Recognition of TehB by a minibinder

An arginine on a helix of TehB, the tellurite resistance methyltransferase, stood out in the site addressed here. It lay among loops rich in serine and asparagine, next to a nonpolar patch of phenylalanine, valine and proline. The binder was a 64-residue miniprotein.

Target sequence: MSTDLNSRYGLNPAHSEVIEACRVVAPCSVLDMGCSNGRNALYLSQQGFDVTAVDNNSAAIDMLQQIVNREGIDNIKPQVYDINSAGLSSEYGWIVCTVTLMFLDPGRVEAVIADMQEHTLPGGYNTIVCAMNTDEHPCPVGFPFTLGAGQLREAYGGWELIKYNEDVGTMHNGARLQFATMLARKPE

Starting binder: MPENWEVHIDLPEGRYVLSSKDGDRYFIEYFDADDNLLKEEELSRADHLEKLKFYMQDSFDGEQ

Here is the predicted structure of the unmutated complex.
């Protein structure tokens, strides 16, 4: 097993929030929603998770499948899936959705979140990282969807928020981009 | 929505892309680690959004 598959295949490391969450979430079934070329999925596989990796971009899924086949990985299942459908067919111990919701149909995002919540096992986790547009920090990028202040916290009312912030970063051009960052645990 | 914007997205080995909107025009610019412009594409809004999505999902960590 290579300790640096992402580098070998020209991918960035897993999202820092996924790496950090692995210190809390024990190996389980995980859905990587919006997996793209697999930077999170490959990392999670190496951490011992049983990964289902989904994206509506079939070329990205094909590339991930090629890596999986070449490396003989048996704990990643790449699948093409229309995330806007909000029609998951399995339950997971952990659903990961980083840098994905802001690209979905804004009219579908509420249903997608509800679907994620319903298809998380009791005591399981959701991770979300999504761009925001607030009065204090208007979003400087024209994403199809952005979260409002407190919107994600409200959607997870009743879950244990292990990590939650709506922090503002500074882009290279000096503009400010606010992100909601969450690791939440579903009640037992 | 802002009239003009730009997103810097780091790629492996010090390369990066700049994804931008200038009025009604949408661009992706590709740079090597020495800040040399390798390629520039002007794209339709739809094609630009797909490329922005691809690079952000694959590369973005939110530290910006």
């Amino acid at each position: 097993m290579s300790t640096d598959l992402n580098s070998r295949y020209g991918l960035n490391p897993a999202h820092s929030e996924v790496i950090e969450a692995c210190r809390v979430v024990a190996p389980c079934s995980v859905l990587d929603m919006g997996c793209s070329n697999g930077r999170n999925a490959l990392y999670l596989s190496q951490q011992g998770f049983d990964v289902t990796a989904v994206d509506n971009n079939s070329a990205a899924i094909d590339m991930l499948q090629q890596i999986v086949n070449r490396e003989g990985i048996d704990n990643i299942k790449p699948q093409v899936y229309d995330i806007n459908s909000a029609g998951l067919s399995s339950e997971y111990g952990w659903i990961v959705c980083t840098v994905t919701l802001m690209f979905l149909d804004p009219g579908r995002v509420e249903a997608v979140i509800a679907d994620m919540q319903e298809h998380t096992l009791p005591g399981g986790y959701n991770t979300i990282v999504c761009a925001m547009n607030t009065d204090e920090h208007p979003c400087p990028v024209g994403f199809p969807f952005t979260l409002g202040a407190g919107q994600l916290r409200e959607a997870y009312g009743g879950w244990e928020l292990i990590k939650y912030n709506e922090d503002v970063g500074t882009m290279h051009n000096g503009a400010r981009l606010q992100f909601a960052t969450m690791l939440a645990r579903k009640p037992e | 929505m802002p009239e003009n914007w730009e997103v810097h997205i780091d790629l492996p080995e010090g390369r990066y892309v700049l994804s931008s909107k200038d009025g009604d025009r949408y661009f992706i610019e590709y740079f090597d680690a020495d800040d040399n412009l390798l390629k520039e594409e002007e794209l339709s809004r739809a094609d630009h959004l797909e490329k922005l999505k691809f690079y952000m999902q694959d590369s973005f960590d939110g530290e910006q």

All structures were computed, and every effect on binding is a prediction drawn from them, not a measurement.

That arginine, target R39, was hydrogen-bonded to the backbone of binder Q57, D58 and F60, where the binder's helix ran out into a loop. Earlier in the helix, L49, L52, K53 and M56 gathered around target F103, while binder P2, W5 and V7 rested on target V141. Each step was compared with the parent, the best design up to that point.

The first replacement, D to N at position 61, was predicted to be neutral. In the binder's C-terminal loop, the amide kept the aspartate's hydrogen bonds to target S16 but no longer packed against H15 and S16. Those bonds evidently did not require a negative charge. The parent was retained.

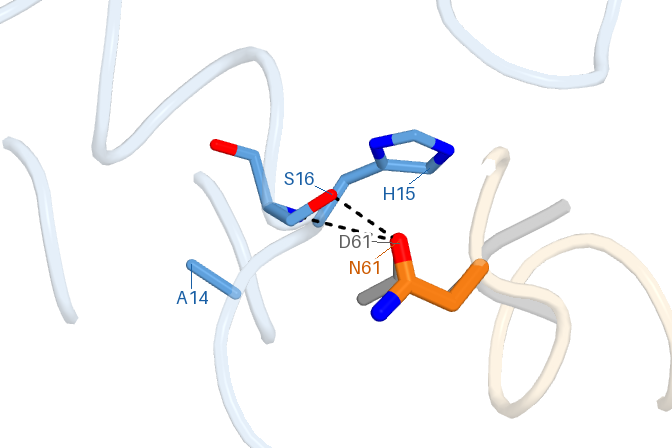
D to N at position 61 beside target A14, H15 and S16, with the old side chain gray, the new one orange and target residues blue. Throughout, dashed lines are the polar contacts of just the one model drawn; the text goes by what most predictions agree on, which may be fewer bonds.

Combining V to R at position 7 with L to F at positions 49 and 52 was expected to reduce affinity greatly. In the parent, V7 on the first strand touched target V141, and both helix leucines lay against target F103. The variant could not be placed reliably. A charge beside valine or crowding around F103 might have been responsible, but the step did not separate them.

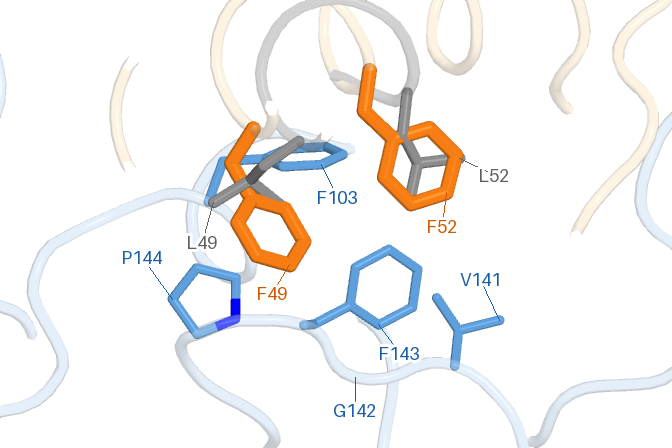
L to F at positions 49 and 52, with target F103 and V141 through P144.

The modelled interaction got weaker with E to M at position 6 and F to L at positions 54 and 60. Binder M6 gained a backbone hydrogen bond to target N173. However, L54 only grazed target N37, where the ring had rested, and L60 kept target V99 but lost F179. The smaller leucines probably covered these surfaces less well.

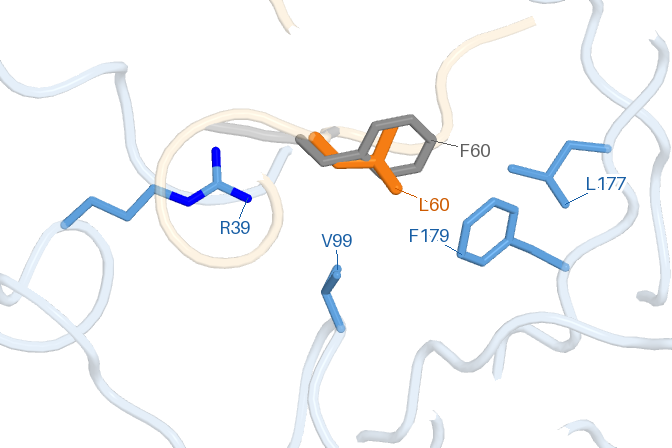
F to L at position 60, with target R39, V99, L177 and F179.

A variant with P to W at position 2 and V to K at position 7 was expected to be a much weaker binder. Both original residues had fitted against target V141, and without them no dependable binding mode emerged. Compact nonpolar groups may have suited that surface better than a bulky indole or a charged amine.

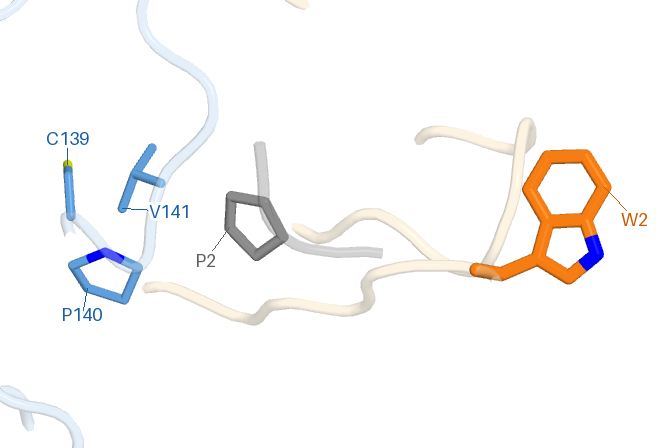
P to W at position 2, overlaid on the parent's pose near target C139, P140 and V141.

On its own, L to K at position 11 was predicted to be strongly deleterious. This first-strand leucine had no lasting contact with the target, so the contacts did not explain why the variant's placement became uncertain. The lysine may have disturbed the binder's own fold.

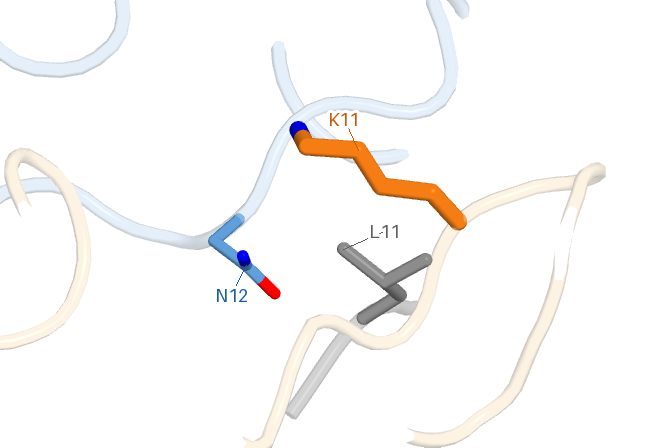
L to K at position 11, overlaid on the parent's pose near target N12.

The next step joined H to R at position 8, L to F at position 11 and L to I at position 52, and the modelled interaction got far weaker. Binder H8 had lain against target H172, and L52 against target F103. With no trustworthy complex for the variant, the loss could not be assigned to any one replacement.

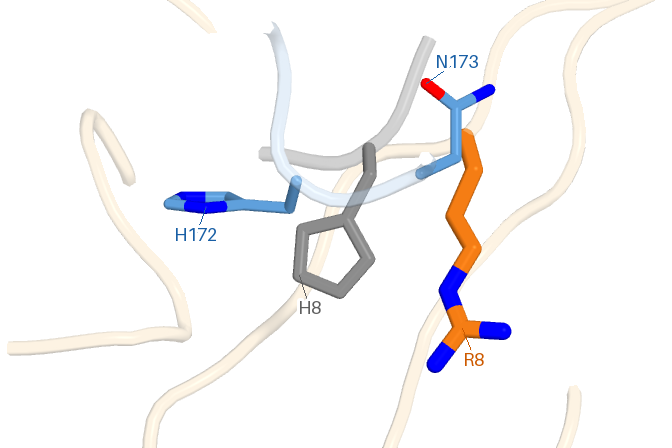
H to R at position 8, with target H172 and N173.

Lengthening D to E at position 61 was expected to leave affinity about unchanged. The glutamate preserved the hydrogen bonds to target S16 and reached R39 to form a salt bridge. The cost of desolvating and ordering a longer charged side chain may have offset the new attraction, and the parent stayed.

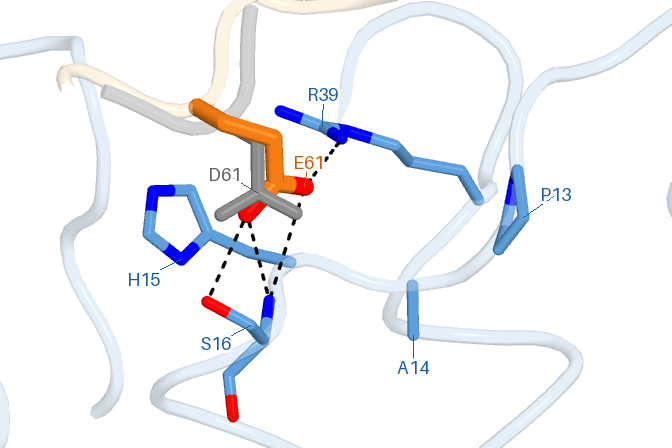
D to E at position 61, with target H15, S16 and R39.

Together, W to F at position 5 and F to V at position 60 were expected to reduce affinity. The smaller ring on the binder's first strand still met target V141 but lost G142. Binder V60 made no stable contact, whereas F60 had touched target V99 and F179 and bonded through its backbone to R39. Either loss of aromatic surface could have mattered.

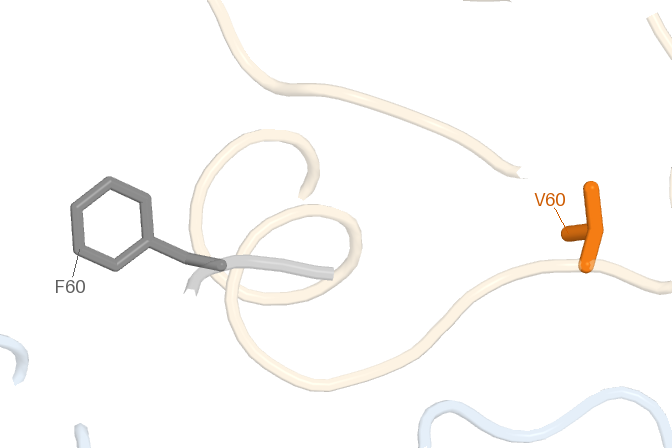
F to V at position 60, with the parent overlaid on the new pose and no target residue near enough to draw.

The replacement of Q to E at position 57 was predicted to be deleterious. This helix residue kept its backbone bond to target R39 but traded a hydrogen bond to T100 for packing on V99. Elsewhere some contacts formed, while those of binder L49, F54 and S59 with target F103, N37 and N12, respectively, disappeared. Glutamate resembles glutamine in shape but is charged and cannot donate a side-chain hydrogen bond, which suggested that the site preferred a neutral amide.

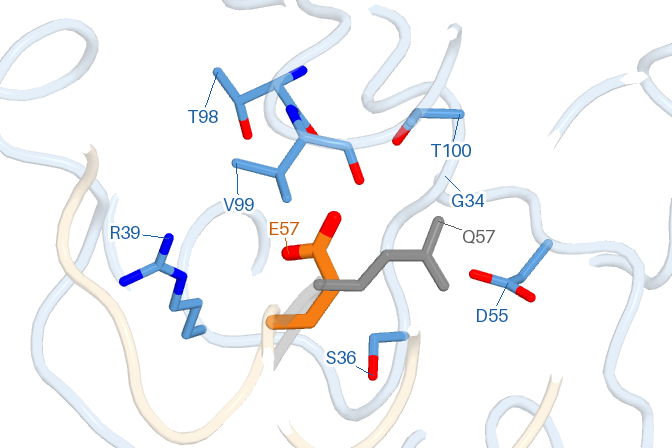
Q to E at position 57, with target G34, S36, R39, D55, V99 and T100.

The modelled interaction held roughly steady with D to P at position 10, D to E at position 61 and G to L at position 62. Binder E61 again paired with target R39, and L62 covered target G169, L177 and F179, whereas glycine had only brushed H15. Binder P10 lost the aspartate's faint contacts. Proline lacks a backbone NH and fits strands poorly, so it may have cancelled a gain in the loop. None of these replacements was adopted at this step.

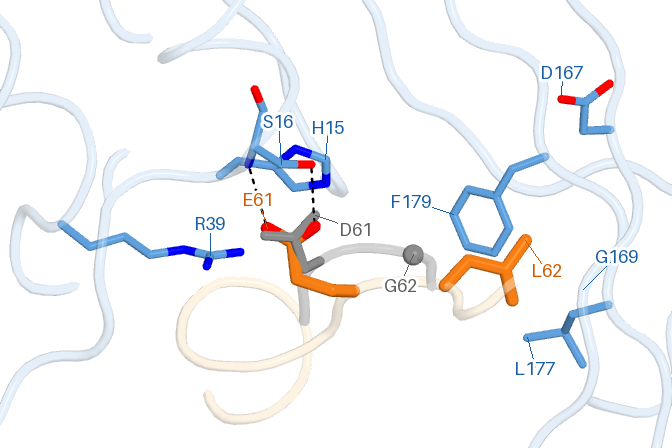
D to E at position 61 and G to L at position 62, with target S16, R39, G169, L177 and F179.

Changing K to V at position 53 was expected to give a far weaker binder. From the helix, the lysine had formed a salt bridge with target D55, hydrogen-bonded to N56 and leaned on F103. The valine variant found no convincing pose, probably because a short, branched side chain offered neither the reach nor the charge.

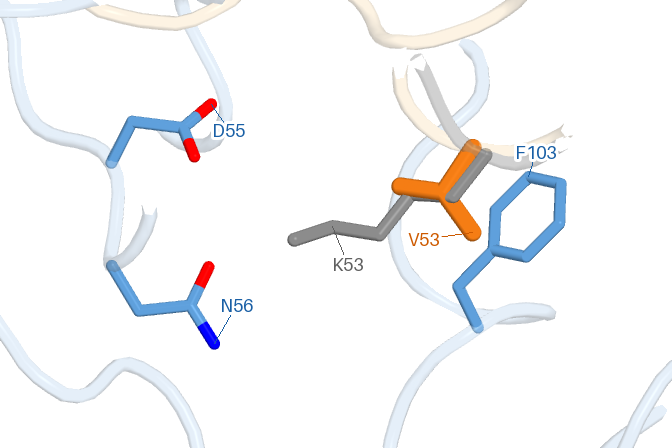
K to V at position 53, overlaid on the parent's pose with target D55, N56 and F103.

Trimming S to A at position 59 was predicted to be neutral. At the end of the binder's helix, alanine gave up the hydrogen bond to target N12 and only skimmed N12 and R39. The hydroxyl apparently contributed little, and the parent was kept.

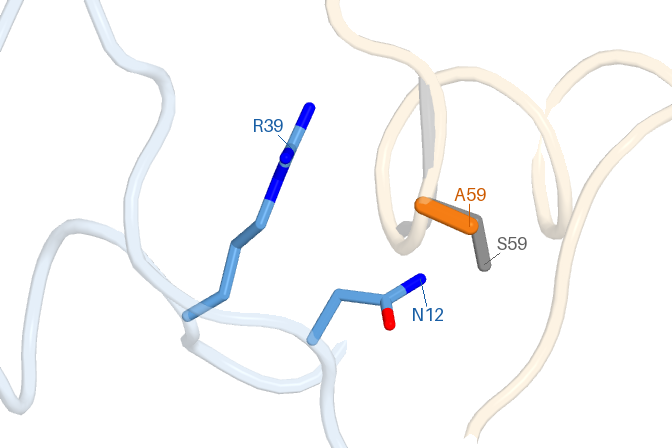
S to A at position 59, with target N12 and R39.

Pairing L to F at position 52 with S to Y at position 59 was expected to enhance affinity. Where leucine had met only target F103, binder F52 also reached V141 and F143, plausibly filling the nonpolar patch more completely. Binder Y59 packed against target N12 in place of the serine's hydrogen bond, and binder D58 gained a bond to target S36. The credit could not be divided, but F52 was evidently tolerable here, turning suspicion for its earlier result toward binder R7 or F49. This variant became the parent.

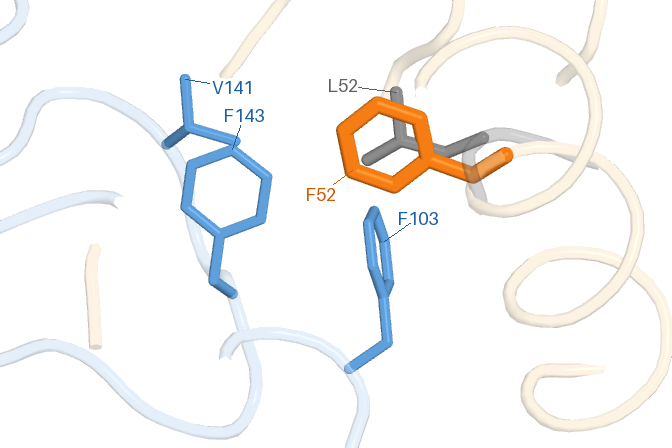
L to F at position 52, with target F103, V141 and F143.

With F to Y at position 31, D to E at position 61 and G to L at position 62, the modelled interaction got stronger. Binder E61 added the salt bridge to target R39 and L62 settled on target G169, L177 and F179, although binder Q57 lost its backbone bond to R39. Position 31, on the third strand, had no persistent target contact in either form. The same loop pair had been predicted neutral alongside P10, so the difference could have reflected the absent proline, the new Y31 or the changed parent. All three replacements were carried forward.

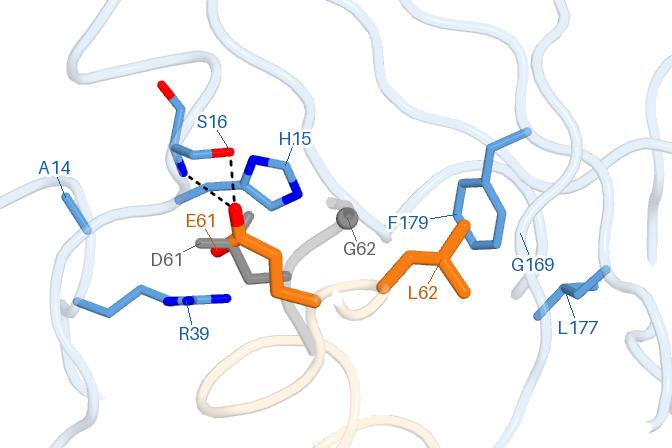
D to E at position 61 and G to L at position 62, with target H15, S16, R39, G169, L177 and F179.

A design carrying D to N at position 58 was expected to be a stronger binder. Like aspartate, asparagine at this helix position hydrogen-bonded to target S36 and the backbone of N37, lay against N37, and bonded through its own backbone to R39. The contacts therefore did not explain the gain, though a neutral amide may have been cheaper to withdraw from water. N58 joined the parent.

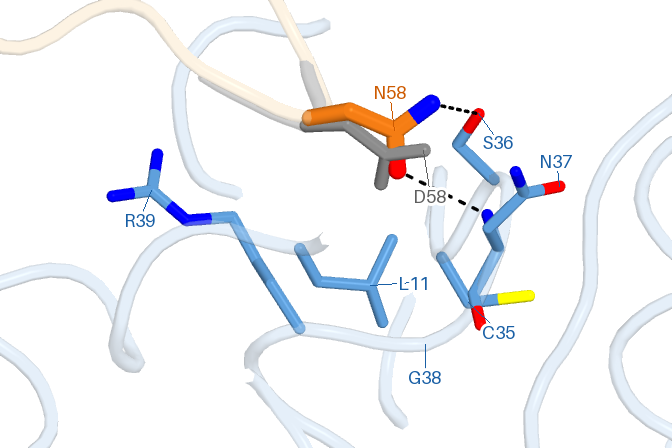
D to N at position 58, with target S36, N37 and R39.

The combination of L to M at position 49, Y to D at position 59 and F to L at position 60 was predicted to be highly deleterious. Binder M49 preserved the packing on target F103 and P144. Binder Y59 had spread over target L11 and N12 and bonded to the G10 backbone, whereas D59 scarcely reached the target. Binder L60 left target R39 and F179 for N12 and P13, and binder N58 lost its bonds to N37 and R39. The end of the helix and the adjoining loop appeared to have slipped.

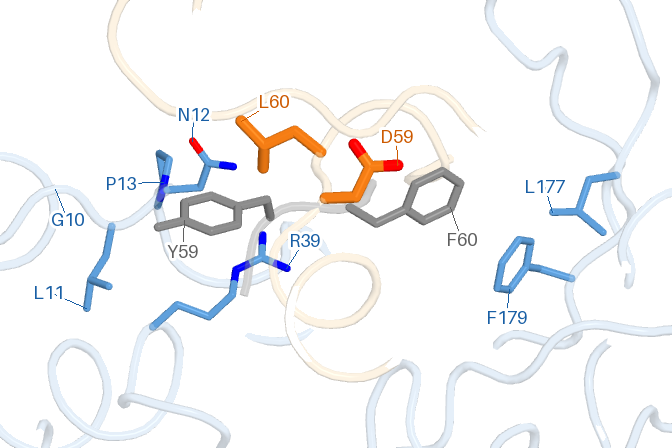
Y to D at position 59 and F to L at position 60, with target G10 through P13, R39 and F179.

Introducing E to Q at position 50 and M to E at position 56 was expected to reduce affinity sharply. Binder Q50 made only a glancing new contact with target N57. Binder M56 had nestled among target V99, F103 and F143, of which E56 retained only F103. A carboxylate in that nonpolar patch was the likelier cause, though it was not tested alone.

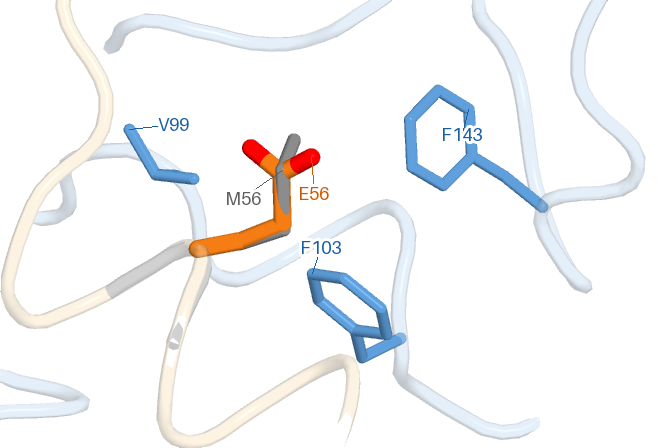
M to E at position 56, with target V99, F103 and F143.

The best design overall carried Y31, F52, N58, Y59, E61 and L62, and was expected to be a much stronger binder than the starting design.

Final binder: MPENWEVHIDLPEGRYVLSSKDGDRYFIEYYDADDNLLKEEELSRADHLEKFKFYMQNYFELEQ

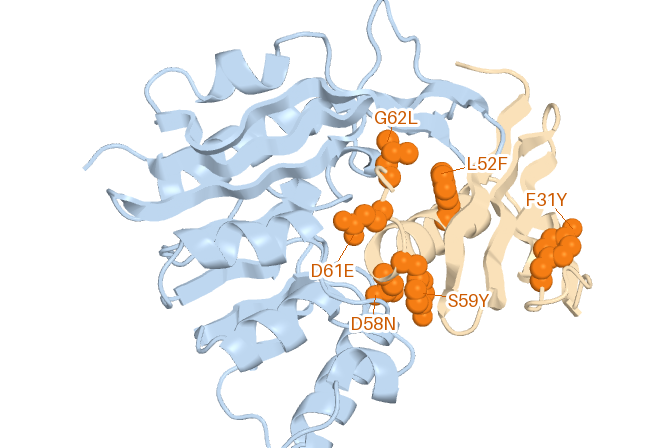
The final complex, with the target pale blue, the binder pale orange and side chains that differ from the start as orange spheres.

The predictions favored a binder that covered target F103, V141 and F143 with nonpolar groups: L49, F52 and M56 from the helix, supported by P2, W5 and V7. They favored lysine at position 53, within reach of target D55, and neutral amides at positions 57 and 58, facing target T100, S36 and N37. Further along, the preferred design placed tyrosine at position 59 against target N12, and phenylalanine at position 60 and leucine at position 62 against target F179, although these preferences came from combined replacements. Position 61 accepted aspartate, asparagine or glutamate, each bonding to target S16.

The predictions most directly disfavored valine at binder position 53, glutamate at 57 and lysine at 11, even though position 11 lay outside the interface. Combined steps also argued against charges at positions 7 and 56 and smaller aliphatic residues at position 60.